# Designing a Minibinder Around an Exposed Phenylalanine

The most distinctive feature of this site is a phenylalanine on a helix of the target, a histidine kinase from *Rhizobium*. It presents a greasy aromatic ring to any partner, with acidic residues close by on the same helix and a proline-containing loop to one side. The binder is a 69-residue minibinder that covers this surface with its first and third helices.

Everything here, structures and binding effects alike, is computed; nothing has been measured in the laboratory.

Target sequence: MNVAGTTSILLMEDEIFIAMDVENILHGAGFDRIETVSSCRAAEEWLTANDPDLVVMDIELTDGVARAIARSLRDRHIPFIVYTGAQRKMHPDALSFSEGVWLEKPCEPATLLTEVMRCIRQGPTSIVVDGCRESKKTR

Starting binder sequence: MKYSEETKEALREALRRLIEIIKRNNPGGLSEEDVKEIFEELDKALEDPEPSYEDFYYILRLIRARAKQ

The phenylalanine is target Phe17. In the starting model, binder Leu11, Ala14, Leu15, Phe56 and Leu60 all pack against it. Binder Arg17 pairs with target Glu15, and binder Arg64 with target Asp21.

## The Ile18 and Pro106 side

What happens if helix 1 offers a ring to this side while helix 3 gives one up? The first step combines two mutations, Leu18Phe and Tyr53Ala. Binder Leu18 packs on target Ile18 and Pro106; binder Tyr53, on helix 3, packs on target Met20. The pair is predicted to stabilize the complex strongly, and both mutations are carried forward. Phe18 now reaches target Phe17 and Asp21 as well as Ile18 and Pro106, while Ala53 hardly meets Met20. The larger aromatic surface probably helps, but the two mutations are never separated, so neither can claim the gain.

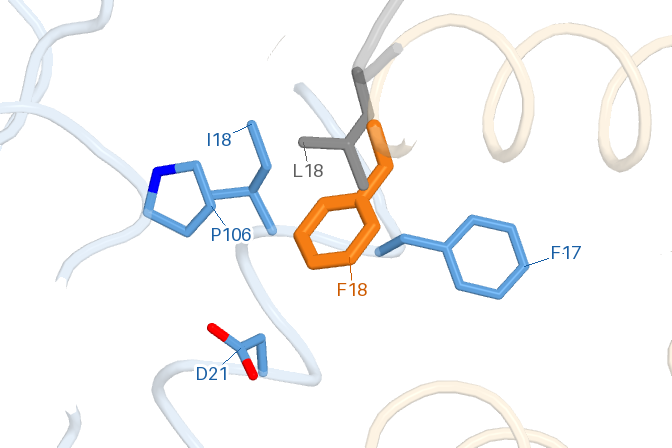
Leu18Phe beside target Phe17, Ile18, Asp21 and Pro106, with the old side chain in gray, the new one in orange and target residues in blue. Only one of the repeated predictions is pictured each time, with dashes for its possible hydrogen bonds; a bond that most other predictions lack is treated as absent in the text.

Can the neighboring position use a ring too? Binder Ile21, also on helix 1, packs on target Pro106, and the next step tests Ile21Tyr. Predicted affinity is higher, and Tyr21 joins the parent sequence. It packs on target Ile18, Lys105 and Pro106 and hydrogen-bonds to target Tyr83. A plausible reason is that tyrosine adds both aromatic surface and a polar group, which isoleucine lacks.

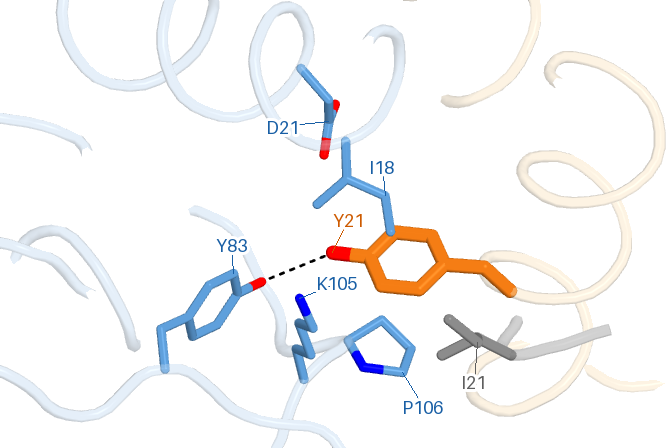
Ile21Tyr near target Ile18, Asp21, Tyr83, Lys105 and Pro106.

## Phe17 and the Met20 to Asn24 stretch

Would a longer, polar side chain do more than a small one against Phe17? Binder Ala14 sits on helix 1 and packs on that ring; the mutation is Ala14Gln. It is strongly disfavored by the calculation, so alanine stays. Yet Gln14 packs on target Glu15 and Phe17 and hydrogen-bonds to the backbone of target Ile16. Those added contacts don't explain the loss. Perhaps the bulkier side chain disturbs its surroundings, since binder Tyr57 loses its backbone hydrogen bond to target Asn24.

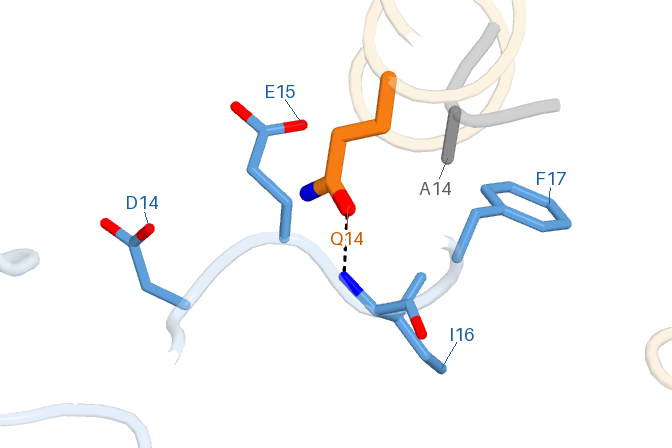
Ala14Gln near target Asp14, Glu15, Ile16 and Phe17.

How much do the rings at positions 18 and 57 depend on their exact chemistry? This step joins Phe18Tyr with Tyr57Met. Binder Phe18 packs on target Phe17, Ile18 and Asp21. Binder Tyr57, on helix 3, packs on target Met20, Glu23 and Asn24, hydrogen-bonds to Glu23, and makes a backbone hydrogen bond to Asn24. Together the mutations are predicted to destabilize the complex severely, and neither is kept. Tyr18 no longer packs on Asp21, and Met57 touches only Asn24. Methionine's side chain cannot replace tyrosine's hydrogen bond to Glu23, which may contribute, but the shares of the two mutations remain unknown.

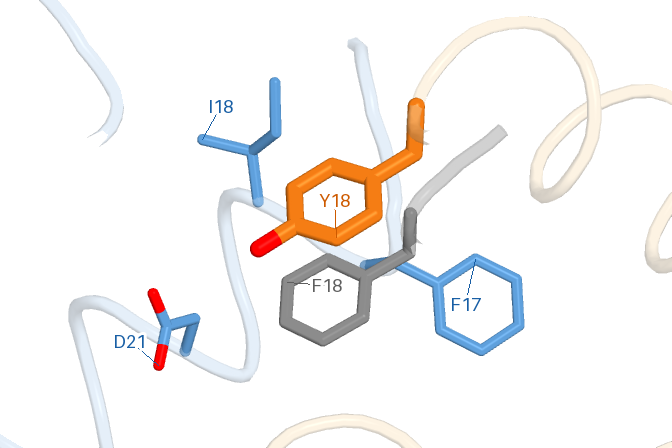
Phe18Tyr with target Phe17, Ile18 and Asp21.

Does a change far from the contact surface matter? Binder Lys2 lies in a loop and makes no steady contact with the target; the mutation is Lys2Pro. It is predicted to be neutral, and the parent sequence is unchanged. Pro2 makes no steady contact either, which fits the absence of a clear effect.

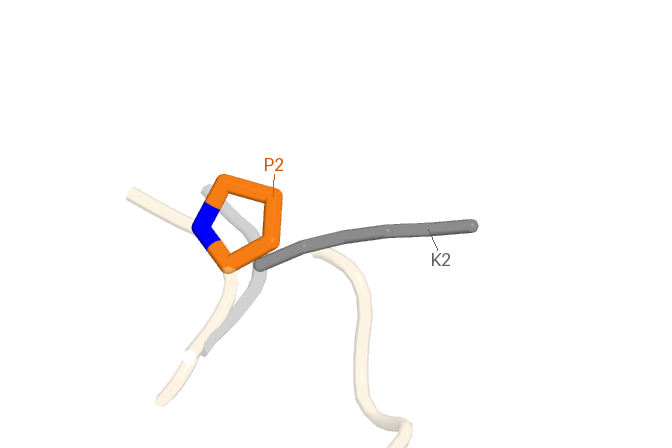
Lys2Pro, with no target residue close enough to be drawn.

What if position 14 becomes smaller still, while helix 3 is altered as well? Ala14Gly removes the methyl group that packs on target Phe17. Its companion, Arg64Pro, replaces a helix 3 arginine that packs on target Asp21 and Pro109 and forms a salt bridge with Asp21. The combination is predicted to be highly deleterious and is dropped. Gly14 has little contact with Phe17, and Pro64 has no steady target contact. Binder Arg66 takes up a salt bridge with Asp21, but that doesn't rescue the prediction. Proline generally fits poorly within a helix, a likely part of the problem, though the test cannot isolate it from Ala14Gly.

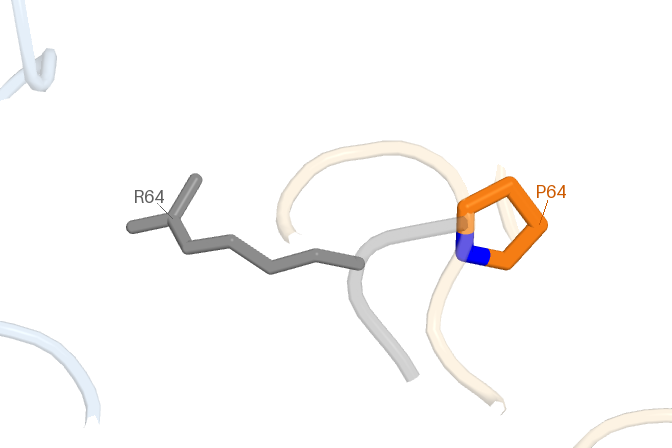
Arg64Pro, with the old binder laid onto the new pose and no target residue close enough to be drawn.

Does the shape of a greasy side chain matter next door? Binder Leu15 on helix 1 packs on target Phe17, and Leu15Ile rearranges the same number of carbons. The mutation makes no clear difference to predicted binding, and leucine remains. Ile15 still packs on Phe17, so a similar hydrophobic side chain appears sufficient here.

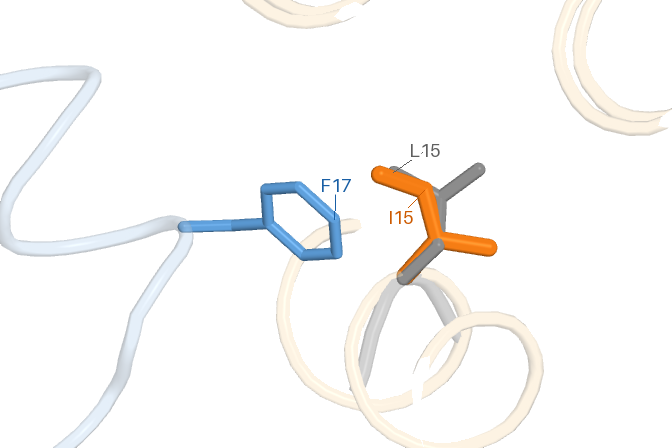
Leu15Ile against target Phe17.

What does the hydroxyl of binder Tyr57 contribute? Tyr57Phe removes it but keeps the ring, which in the parent sequence packs on target Met20, Glu23 and Asn24. The mutation is predicted to diminish binding, and tyrosine stays. Phe57 keeps Met20 and Asn24 but loses Glu23, including the hydrogen bond. The missing polar group is the likely reason, although binder Arg61 also loses a hydrogen bond to Asn24.

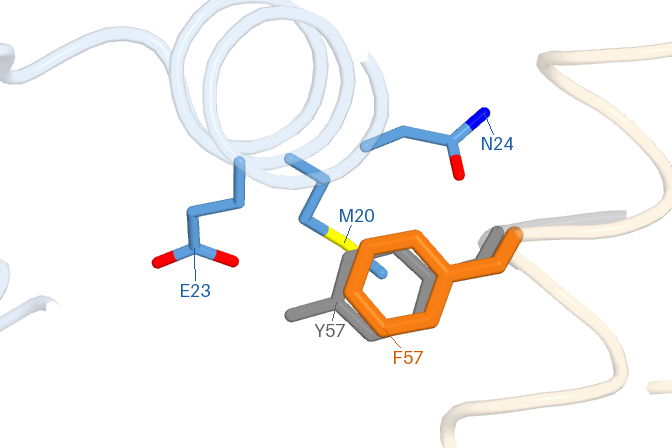
Tyr57Phe near target Met20, Glu23 and Asn24.

Could position 14 accept a compact, branched side chain? Ala14Thr adds modest bulk and a hydroxyl where alanine packs on target Phe17. The calculation disfavors it by a wide margin, so it goes no further. The model doesn't settle on a trustworthy arrangement, leaving no new contacts to interpret; limited room beside the helix is one possible explanation.

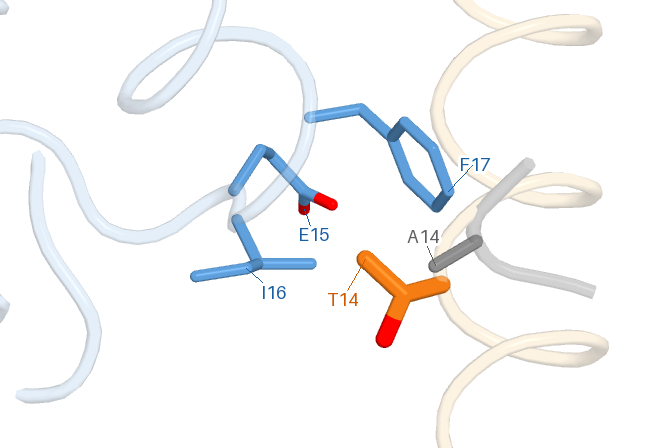
Ala14Thr near target Glu15, Ile16 and Phe17.

And if the branched side chain is purely hydrophobic? Ala14Ile puts more greasy surface where the alanine meets Phe17. Predicted affinity is much lower, and alanine is retained. Once more the placement is too uncertain to read contacts from. Because isoleucine is hydrophobic, polarity alone cannot account for the trouble at this position; added size may.

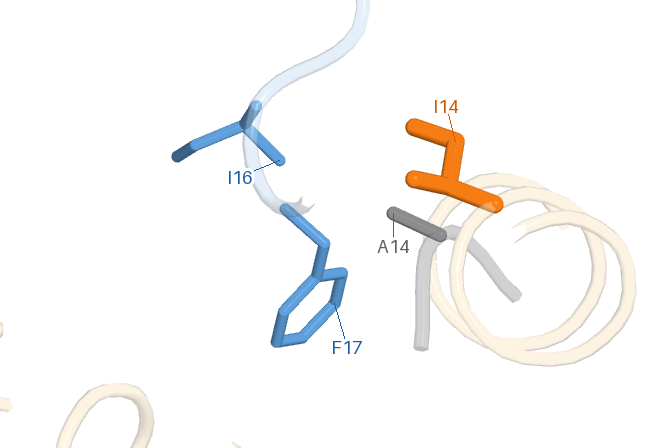
Ala14Ile near target Ile16 and Phe17.

## The Pro106 loop and the Glu15 end

Is a hydrogen bond or a greasy surface more useful beside the target's loop? Binder Asn25, near the end of helix 1, packs on target Pro106 and hydrogen-bonds to target Glu108. The mutation is Asn25Leu. It is predicted to boost binding, and Leu25 enters the parent sequence. The new side chain packs on target Pro106, Cys107 and Glu108. Its hydrophobic surface probably suits the proline and cysteine well enough to offset the lost hydrogen bond. Binder Lys68 also gains a salt bridge with Glu108.

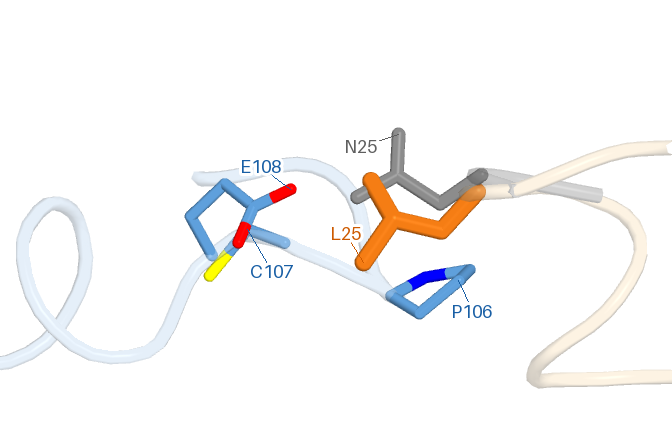
Asn25Leu beside target Pro106, Cys107 and Glu108.

Does the opposite end of helix 1 need its charge? Binder Arg17 packs on target Glu15 and forms a salt bridge with it; Arg17Ile swaps that charge for a hydrophobic side chain. The mutation is predicted to be deleterious, so arginine stays. Ile17 scarcely contacts Glu15. The lost pairing of opposite charges is the likely cause.

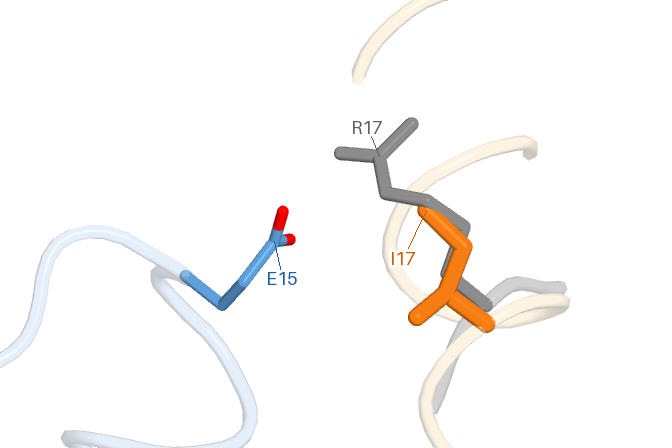
Arg17Ile near target Glu15.

## From Asn24 across to Glu108

Can histidine stand in for Tyr57 if position 24 changes too? This step pairs Arg24Val with Tyr57His. Binder Arg24 packs on target Pro106, while Tyr57 has its contacts with Met20, Glu23 and Asn24. The pair is predicted to destabilize the complex, and both are set aside. Val24 still packs on Pro106. His57 packs on Met20 and Asn24 and adds a side-chain hydrogen bond to Asn24, but loses Glu23. That loss may matter, though the two mutations cannot be told apart.

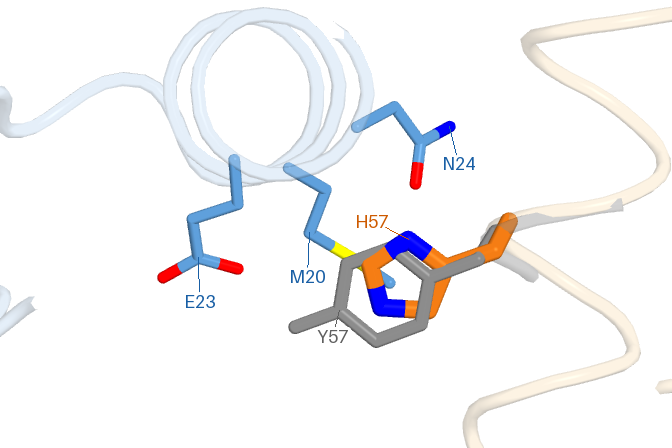
Tyr57His near target Met20, Glu23 and Asn24.

What if a loop residue grows while a core residue shrinks? Asn26Tyr changes a position just after helix 1 that has little contact with target Glu108. Leu60Val trims a helix 3 side chain packed on target Phe17, Met20 and Asp21. Together they are favored by the calculation, and both are carried forward. Tyr26 packs on Glu108 and hydrogen-bonds to it, while Val60 keeps all three of leucine's contacts. Tyrosine's added reach and polarity offer a plausible reason, but the credit remains shared.

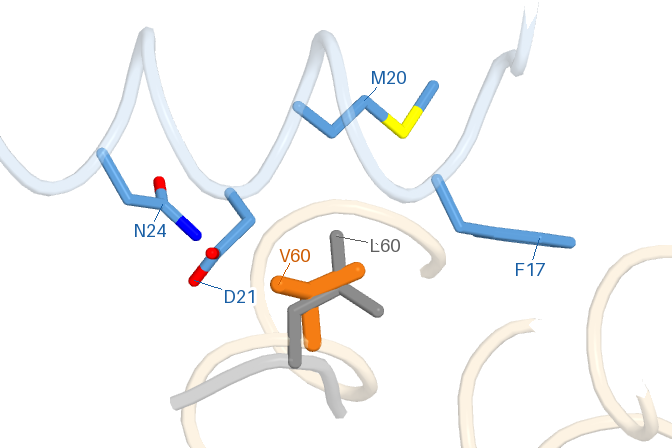
Leu60Val with target Phe17, Met20, Asp21 and Asn24.

Could a positive charge replace the ring at position 57? Tyr57Lys gives up the aromatic surface that packs on Met20, Glu23 and Asn24, along with the hydrogen bond to Glu23. Predicted binding is essentially unchanged, and tyrosine stays. Lys57 packs on Met20, forms a salt bridge with Glu23 and keeps the backbone hydrogen bond to Asn24. Attraction between opposite charges probably compensates for the lost ring.

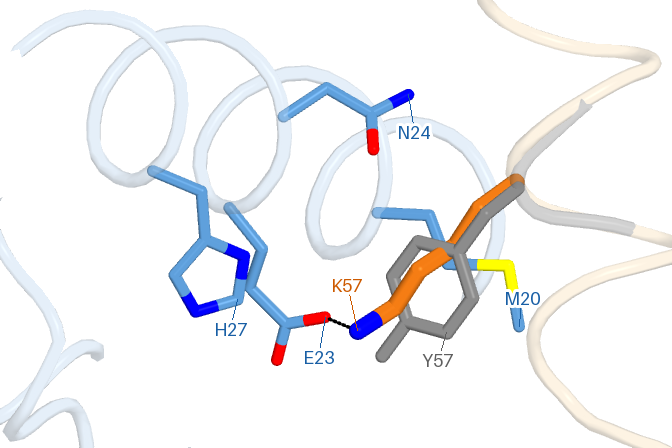
Tyr57Lys near target Met20, Glu23, Asn24 and His27.

How do the residues flanking Phe17 respond to a larger ring on one side and a polar group on the other? The step combines Leu11Phe with Val60Gln. Binder Leu11 packs on Phe17; binder Val60 packs on Phe17, Met20 and Asp21. The combination is predicted to be severely destabilizing, and neither mutation is adopted. No dependable arrangement emerges, so the contacts cannot explain the result. Placing polar glutamine against hydrophobic residues may be costly, but Leu11Phe could be equally responsible.

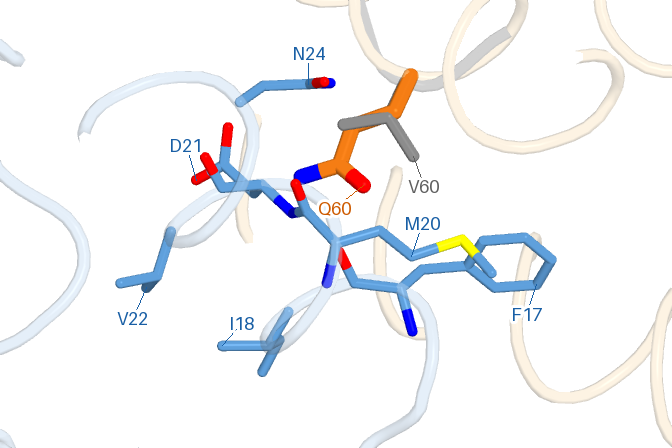
Val60Gln laid onto the earlier design's pose, near target Phe17, Ile18, Met20, Asp21, Val22 and Asn24.

The best design overall therefore carries Leu18Phe, Ile21Tyr, Asn25Leu, Asn26Tyr, Tyr53Ala and Leu60Val. It is predicted to bind far better than the starting binder.

Final binder sequence: MKYSEETKEALREALRRFIEYIKRLYPGGLSEEDVKEIFEELDKALEDPEPSAEDFYYIVRLIRARAKQ

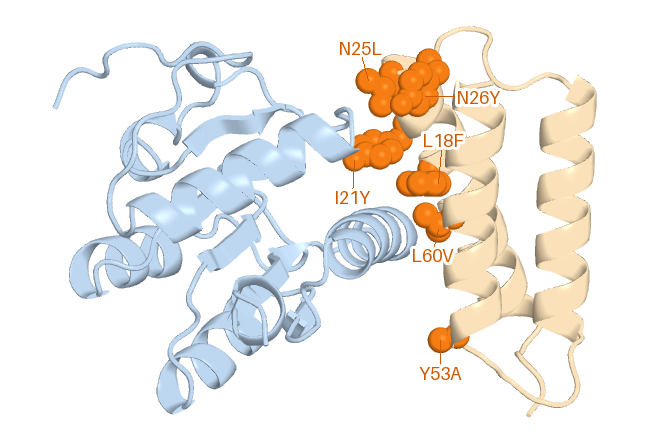
The whole final complex, with the target in pale blue, the binder in pale orange and the side chains that differ from the start as orange spheres.

## What this target wants from a binder

The predictions favor a compact hydrophobic cover over target Phe17. Binder position 14 is its strictest point: alanine is preferred to glutamine, threonine and isoleucine, while glycine fails only in company with Arg64Pro. Position 15 accepts leucine or isoleucine. Valine works at position 60 alongside Asn26Tyr; glutamine there is suspect, but untested alone.

Toward Ile18 and Pro106, the predictions favor aromatic side chains at positions 18 and 21 and a hydrophobic one at 25. The support is clearest for Tyr21 and Leu25, which were tested singly; Phe18 arrived with Tyr53Ala. Tyr26 is a promising partner for Glu108, with its credit shared with Leu60Val.

The acidic residues call for matching chemistry. Arg17 suits Glu15, and position 57 should be able to engage Glu23, through either tyrosine or lysine; phenylalanine falls short. Arg64 pairs with Asp21 in the final model, and proline there is best avoided, though its separate cost is unknown. Overall, the predictions favor greasy surface over Phe17 and Pro106, polar or positive groups facing the acids, and no added bulk at position 14.